The starting design was a nanobody that sat against a helix of its target, a bacterial JAB domain-containing protein, with CDR3 reaching to the target's N-terminus and to a loop near its C-terminus.

Target sequence: MEGLVFRRANDTRVKVDTLALEQMIAFRQVTARHPEGGGVLLGRFLVDCDDVVVDEVTVPMPGDRQRRLAFYRSRMPHQRIIDIRWRESQGTCQYLGEWHTHPESRPTPSCVDLTDWRRRLREDHFASRSILFLIVGIHEVRGWEGFRHSLEIHSLRQG

Starting nanobody: DVQLVESGGGLVQAGGSLRLSCAASGFALSSYVMYWGRQAPGKGREWVSGITGYGGTTAYASSVKGRFTISRDNAKNTLYLQMNNLKPEDTALYYCARLDYTGGILTDYWGQGTQVTVSS

Co-folded model of the target and the binder:
Amino acid sequence: MEGLVFRRANDTRVKVDTLALEQMIAFRQVTARHPEGGGVLLGRFLVDCDDVVVDEVTVPMPGDRQRRLAFYRSRMPHQRIIDIRWRESQGTCQYLGEWHTHPESRPTPSCVDLTDWRRRLREDHFASRSILFLIVGIHEVRGWEGFRHSLEIHSLRQG
Amino acid sequence: DVQLVESGGGLVQAGGSLRLSCAASGFALSSYVMYWGRQAPGKGREWVSGITGYGGTTAYASSVKGRFTISRDNAKNTLYLQMNNLKPEDTALYYCARLDYTGGILTDYWGQGTQVTVSS
Repeated sequence: MEGLVFRRANDTRVKVDTLALEQMIAFRQVTARHPEGGGVLLGRFLVDCDDVVVDEVTVPMPGDRQRRLAFYRSRMPHQRIIDIRWRESQGTCQYLGEWHTHPESRPTPSCVDLTDWRRRLREDHFASRSILFLIVGIHEVRGWEGFRHSLEIHSLRQG
Repeated sequence: DVQLVESGGGLVQAGGSLRLSCAASGFALSSYVMYWGRQAPGKGREWVSGITGYGGTTAYASSVKGRFTISRDNAKNTLYLQMNNLKPEDTALYYCARLDYTGGILTDYWGQGTQVTVSS
């Protein structure tokens, strides 16, 4: 299976590792009756360029709320994984963003998604200037990048 | 050639159990995301359960969680679905599928399916 690569606005790359991609697509929401899946994105910024590597993801866990058009992850179970991986990697594997599923061929964020994404940009603590948001659709996986200072959300291009 | 052949379906009373099998040929199950889906008469296809190629991470639809278990035997190149506490609404054609990601597109390869009928 191929890995997933996106291009950011400055033409640097977001590389989604094959294992991370497999875990997300295993929760693909094939019909509108399925609750959506989701979790967090973990990985690193490369030292010699501005590329981002998504090494790992979390997946739906007990306590998460899964709705047809929204995924609300429980903060503590996912935060524990973020903290453990950060320590195990000696600070190189960090929180990069969020992922969830949509029951549509080519996914687009809902109003609920955009509201949640902007809230995270304003209120959550994270090391980077931006957060990645991925949506797994039936036929495509699409990505966005949101910036803390401007609250702008830009679509990523596959490439 | 890629082939997926399901078996183990049949007629069962509500509350009963069945174990479905999916024999794969032409590829290694452990290299792909695999899943079970089902299609009831007059309804669209419903995803039931999936398993990742590496690591064996499993996922379940809420309607079957706690009742169904997906597993695989890599040596036999066979995917399984253990279905317990079956209900009439579980009546459907059950199929296994391989999920590919190539060229930016998710593509499914399905078997022909095996019928499961749950009587009251």

Residues are numbered sequentially along each chain, not by an antibody scheme. CDR1 and CDR2 covered the target helix from Leu19 to Phe27, and the framework's Trp47 lay against the loop that follows it. CDR3 touched the same helix, along with the target's Met1, Glu2, Leu4, Arg28, His139 and Glu140. All structures and binding outcomes here were computed, and none was measured in a laboratory.

The first mutant had lysine in place of Ile105, a CDR3 residue that rested against the target's Glu140. Its predicted affinity improved over the starting design. Lysine kept that packing and added a salt bridge to Glu140, while the binder's Thr102 gained a hydrogen bond to the target's Glu2. Lysine probably suited the site because it offers both a hydrocarbon stem and a positive tip. This mutant became the incumbent, the best design so far and the base for further changes.

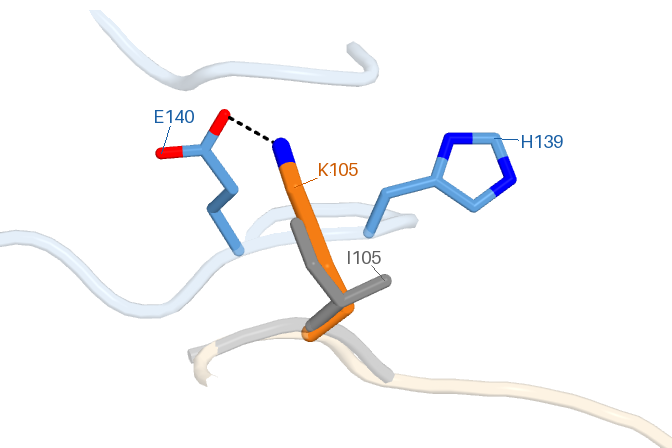
Lysine in place of Ile105 beside the target's His139 and Glu140, with the old side chain gray, the new one orange and target residues blue. Dashes in these pictures mark polar contacts in a single prediction; the text goes by what most predictions agree on, which may be fewer bonds.

Next came tyrosine in place of Gly103, whose backbone hydrogen-bonded from CDR3 to the target's Glu2. The calculation placed this mutant far below the incumbent. It yielded no reliable binding pose, so there were no new contacts to examine. Glycine permits tight turns, and a bulky ring may have been incompatible with the loop's shape.

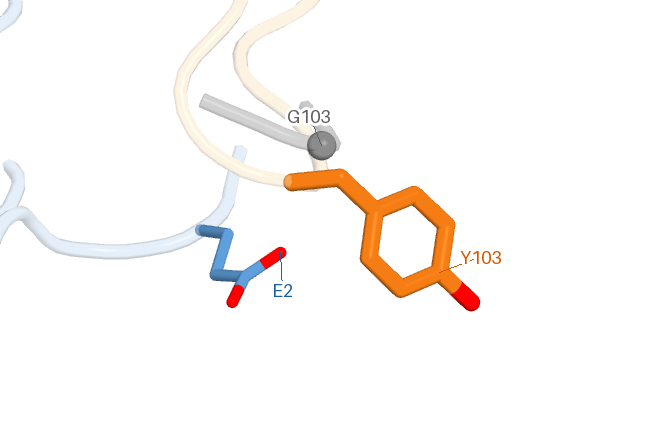
Tyrosine in place of Gly103, with the target's Glu2.

In CDR2, asparagine was tried in place of Thr52, which lay against Glu22 and Gln23 of the target helix. The modelled strength of binding shrank sharply, and the nanobody could not be positioned with confidence. Threonine's compact, branched side chain may have fitted the helix surface in a way that a more polar amide could not.

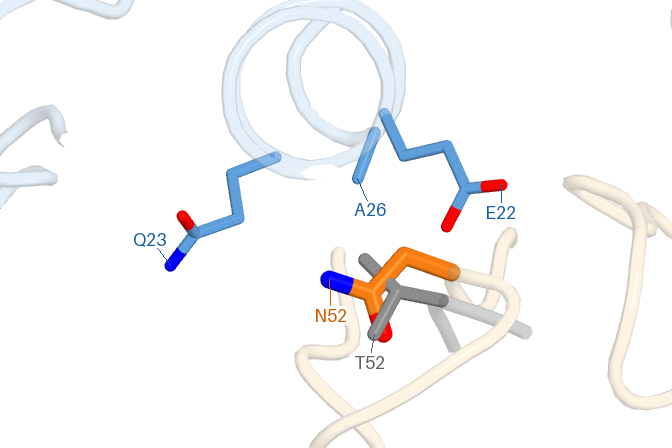
Asparagine in place of Thr52, with the target's Glu22, Gln23 and Ala26.

The next change put alanine in place of Gly104, a CDR3 residue that only grazed the target's Glu2, His139, Glu140 and Gln158. Predicted affinity diminished relative to the incumbent. Alanine packed against Gln158 and formed a backbone hydrogen bond with the target's Val141. However, the binder's Tyr101 left the target's Glu2 and Leu4 for Glu22 and Ile25. A single methyl group seemed to have shifted the loop, costing more than it gained.

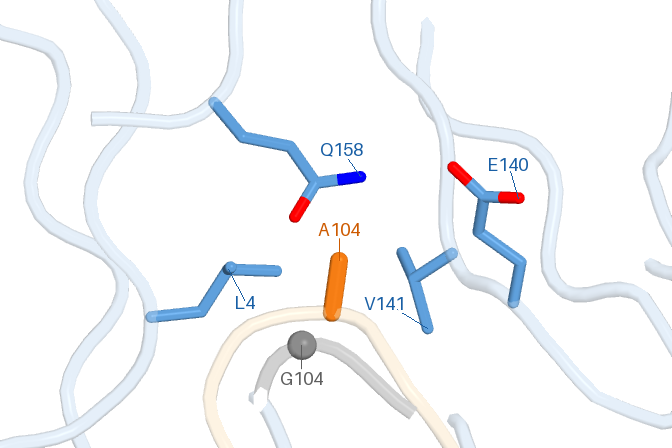
Alanine in place of Gly104, with the target's Leu4, Glu140, Val141 and Gln158.

Another mutant carried tryptophan in place of Asp108, the CDR3 residue that formed a salt bridge with the target's Arg28. The prediction put it far below the incumbent and gave no dependable pose. A large neutral ring cannot replace that charge pairing, and its bulk may have added to the cost.

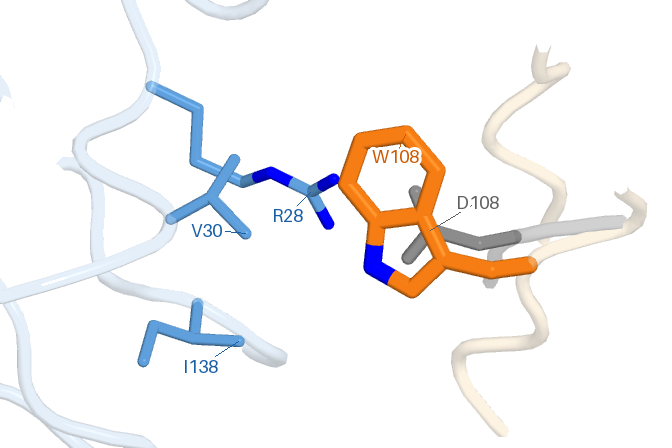
Tryptophan in place of Asp108, overlaid on the earlier design's pose, with the target's Arg28, Val30 and Ile138.

Aspartate was then tested in place of Tyr101. This CDR3 tyrosine nestled among the target's Met1, Glu2, Leu4 and Leu21, and its backbone paired with that of Glu2. Expected binding weakened greatly, and no convincing complex emerged. A short acid was probably a poor match for a largely hydrophobic patch bordered by another negative charge.

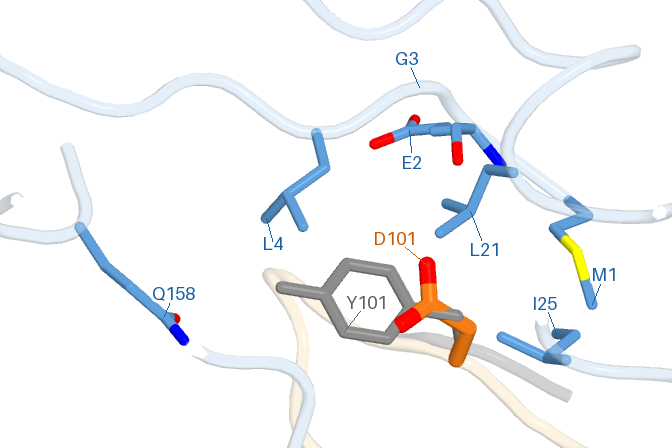
Aspartate in place of Tyr101, with target residues including Met1, Glu2, Leu4 and Leu21.

A double mutant combined serine in place of Thr52 with phenylalanine in place of Leu99. The threonine touched the target's Glu22 and Gln23, and the leucine, in CDR3, touched its Ile25 and Arg28. Computed affinity fell far short of the incumbent's, and the pose was uncertain. Serine may have given up useful packing, or phenylalanine may have crowded its site, but the two effects could not be separated.

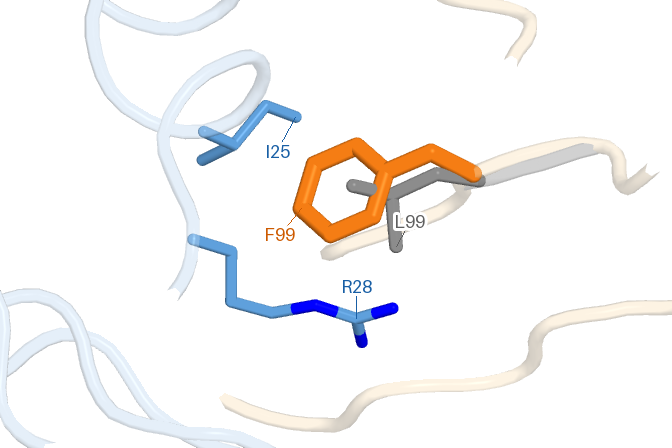
Phenylalanine in place of Leu99, overlaid on the earlier design's pose, with the target's Ile25 and Arg28.

Valine in place of Leu106 altered a CDR3 residue that contacted the target's Ile25, Ile138 and His139 and shared a backbone hydrogen bond with His139. Modelling ranked it far beneath the incumbent, without settling on a pose. Valine is also hydrophobic, but it is shorter and branches closer to the backbone, so it may have lacked the reach to bridge the target's helix and loop.

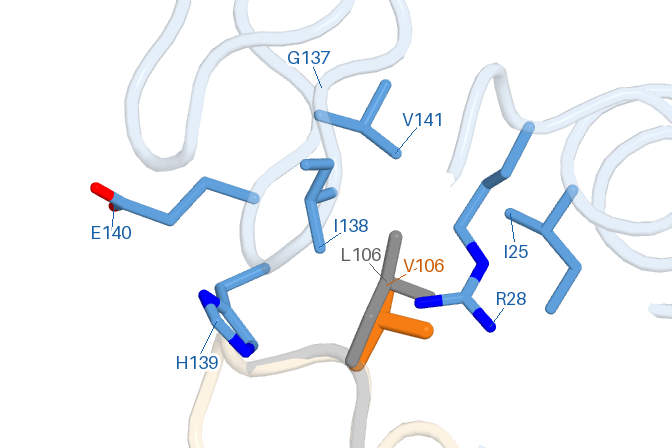
Valine in place of Leu106, with target residues including Ile25, Ile138 and His139.

Back in CDR2, serine went in place of Gly53, whose backbone hydrogen-bonded to the target's Glu22. The predicted strength of binding grew. Serine kept that bond and added one from its hydroxyl to the same glutamate, a plausible source of the gain. Nearby, the binder's Tyr54 lost its backbone bond to Glu22, and its Thr57 gained packing against the target's Phe27. This mutant became the incumbent.

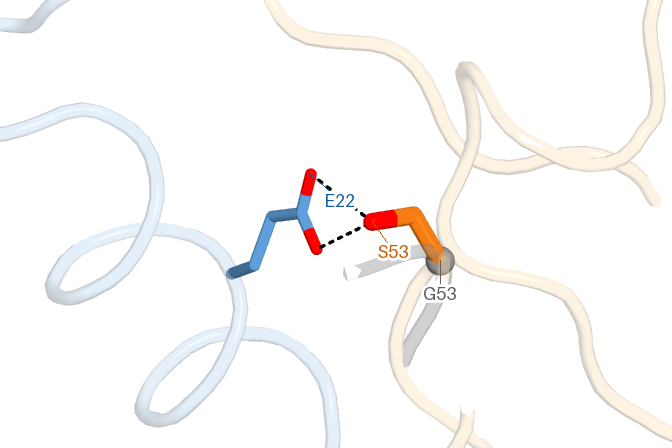
Serine in place of Gly53, with the target's Glu22.

The next mutant paired glutamate in place of Gly104 with glutamine in place of Asp108. The glycine lightly brushed the target's His139, Glu140 and Gln158, while the aspartate held the salt bridge to its Arg28. Modelled affinity dropped steeply, and no trustworthy pose was found. Either change could have been responsible, since one brought an acid near Glu140 and the other removed Arg28's charged partner.

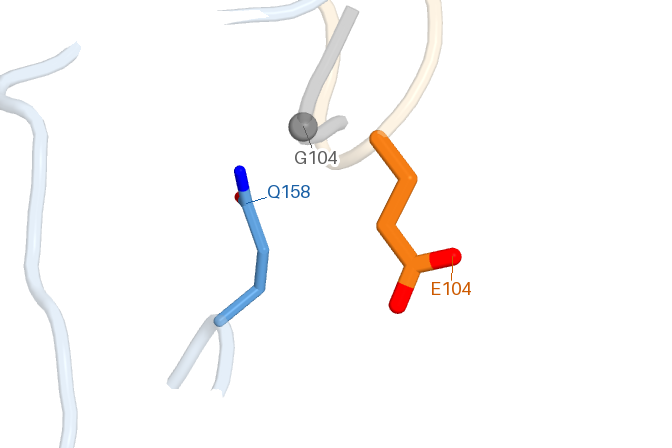
Glutamate in place of Gly104, overlaid on the earlier design's pose, with the target's Gln158.

Histidine was tried in place of Tyr101, which in this incumbent touched the target's Met1 through Leu4 and Leu21, paired with the Glu2 backbone and hydrogen-bonded to Gln158. The calculation placed the mutant below the incumbent. Histidine still met Met1, Leu4 and Leu21 and bonded to the backbone of Glu2, but the backbone pairing and the Gln158 bond were gone. The binder's Thr102 and Gly103 also lost their bonds to Glu2, while its Gly104 and Leu106 picked up the target's Val141 and its Val33 reached Met1. The smaller ring apparently anchored the loop less well at the target's N-terminus.

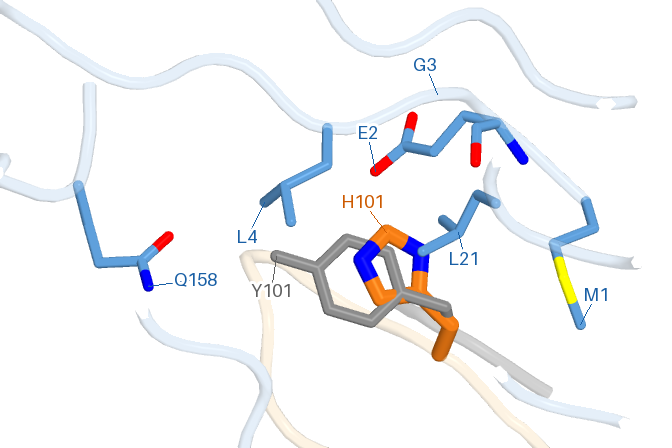
Histidine in place of Tyr101, with target residues including Met1, Glu2, Leu4, Leu21 and Gln158.

Proline in place of Tyr101 changed the residue making those same contacts. Here the expected strength of binding shrank greatly. Proline touched only the target's Met1 and Ile25, and the bonds from the binder's Thr102 and Gly103 to Glu2 again disappeared. Its Gly104 bonded to the target's Val141, and its Lys105 came near a like charge, the target's Arg106. Proline has neither an aromatic ring nor a backbone amide hydrogen, which probably undermined both packing and pairing.

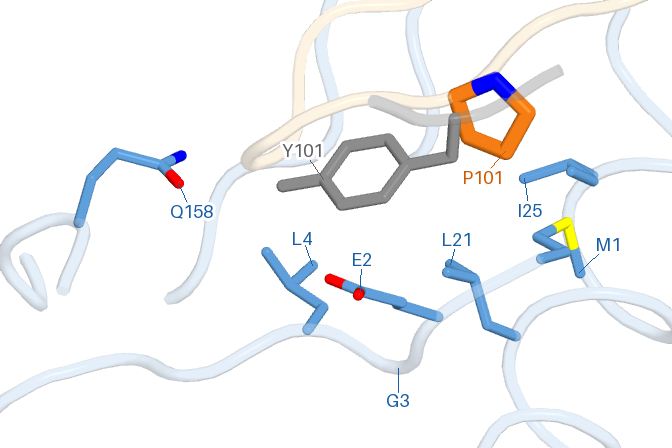
Proline in place of Tyr101, with target residues including Met1, Glu2, Leu4 and Ile25.

Phenylalanine then went in place of Ala59, a CDR2 residue lying against the target's Phe27. Predicted affinity was greatly diminished. The new ring reached the target's Ala26, Phe27 and Val59, but the binder's Val33, Tyr35 and Thr57 lost, respectively, packing with Ala26 and hydrogen bonds to Arg28 and Gln23. The added bulk may have wedged neighbouring residues away from the helix.

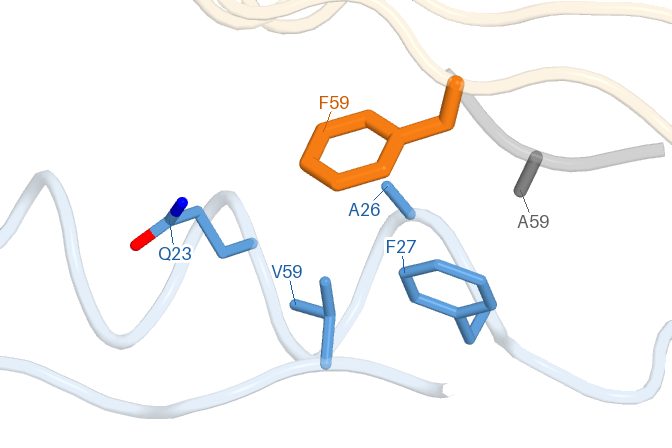
Phenylalanine in place of Ala59, with the target's Gln23, Ala26, Phe27 and Val59.

Arginine in place of Thr102 changed a CDR3 residue that both touched and hydrogen-bonded to the target's Glu2. The prediction put this mutant above the incumbent. Arginine kept the packing and exchanged the hydrogen bond for a salt bridge, suggesting that a positive charge suited this acidic spot. The change was carried forward.

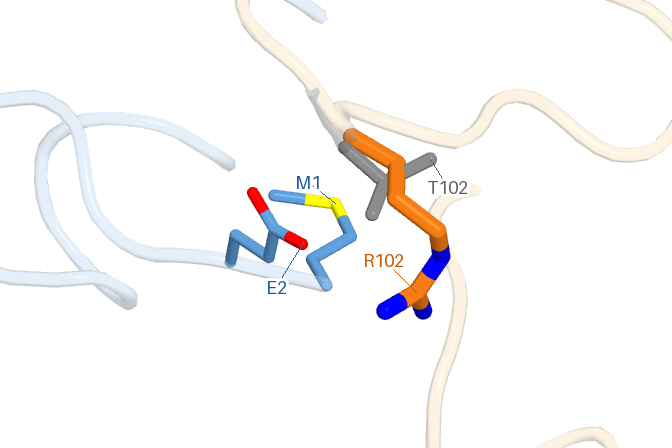
Arginine in place of Thr102, with the target's Met1 and Glu2.

Leucine in place of Tyr35, in CDR1, came together with asparagine in place of Tyr54, in CDR2. By then Tyr35 only skimmed the target's Arg28, and Tyr54 had no consistent target contact. The computed strength of binding grew, and both changes were kept. Leucine packed against the target's Ala26, while asparagine just brushed its Leu19. The binder's Trp47 gained a hydrogen bond to the Ala26 backbone and its Leu106 reached Val141, though its Thr57 left Phe27. A smaller side chain at position 35 may have allowed a closer fit, but neither change was tested alone.

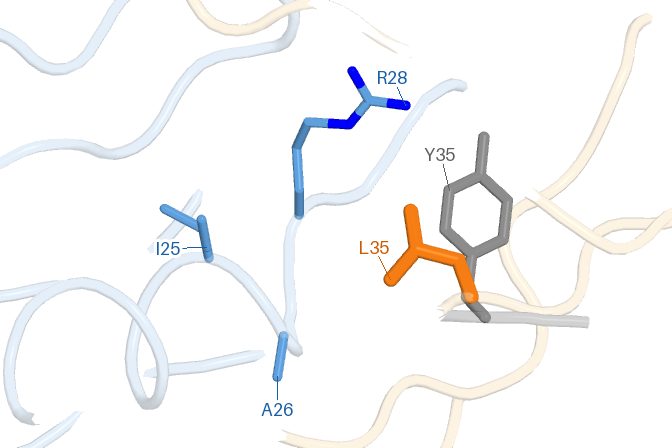
Leucine in place of Tyr35, with the target's Ile25, Ala26 and Arg28.

That mutant was the best design overall, carrying Leu35, Ser53, Asn54, Arg102 and Lys105. It was predicted to bind far better than the starting design, with a confidently modelled interface.

Final nanobody: DVQLVESGGGLVQAGGSLRLSCAASGFALSSYVMLWGRQAPGKGREWVSGITSNGGTTAYASSVKGRFTISRDNAKNTLYLQMNNLKPEDTALYYCARLDYRGGKLTDYWGQGTQVTVSS

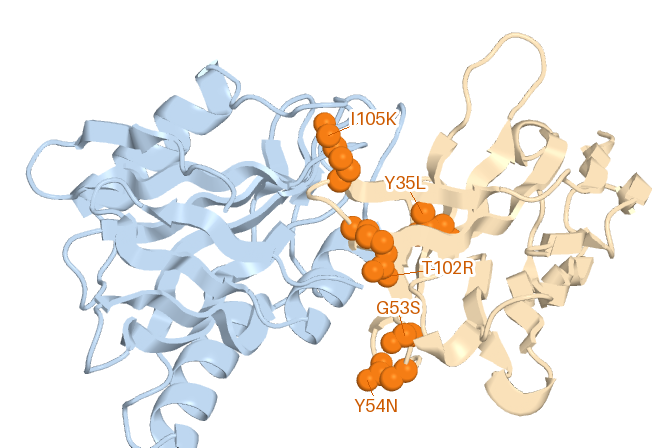
The final complex, with the target pale blue, the binder pale orange and side chains that differ from the start as orange spheres.

Taken together, the predictions favored a binder with a hydrophobic CDR3 core and charges complementary to the target's. Tyrosine at 101 covered the target's N-terminal patch, leucine at 106 spanned its Ile25 and His139, and leucine at 99 lay against its Ile25 and Arg28. Around them, the preferred residues were aspartate at 108 facing the target's Arg28, lysine at 105 facing Glu140, and arginine at 102 facing Glu2, although the final model showed only packing for that last pair. Along the target helix, the predictions favored modest side chains: threonine at 52, serine at 53 to bond with Glu22, alanine at 59 and, less certainly, leucine at 35.

They disfavored the side chains tried in place of the binder's Gly103 and Gly104, bulk at 59, a shorter residue at 106, smaller replacements at 101 and mutants lacking the acid at 108. New contacts alone were a poor guide, since several mutants gained them while loosening the hold on the target's Glu2 or its helix, and were predicted to bind more weakly.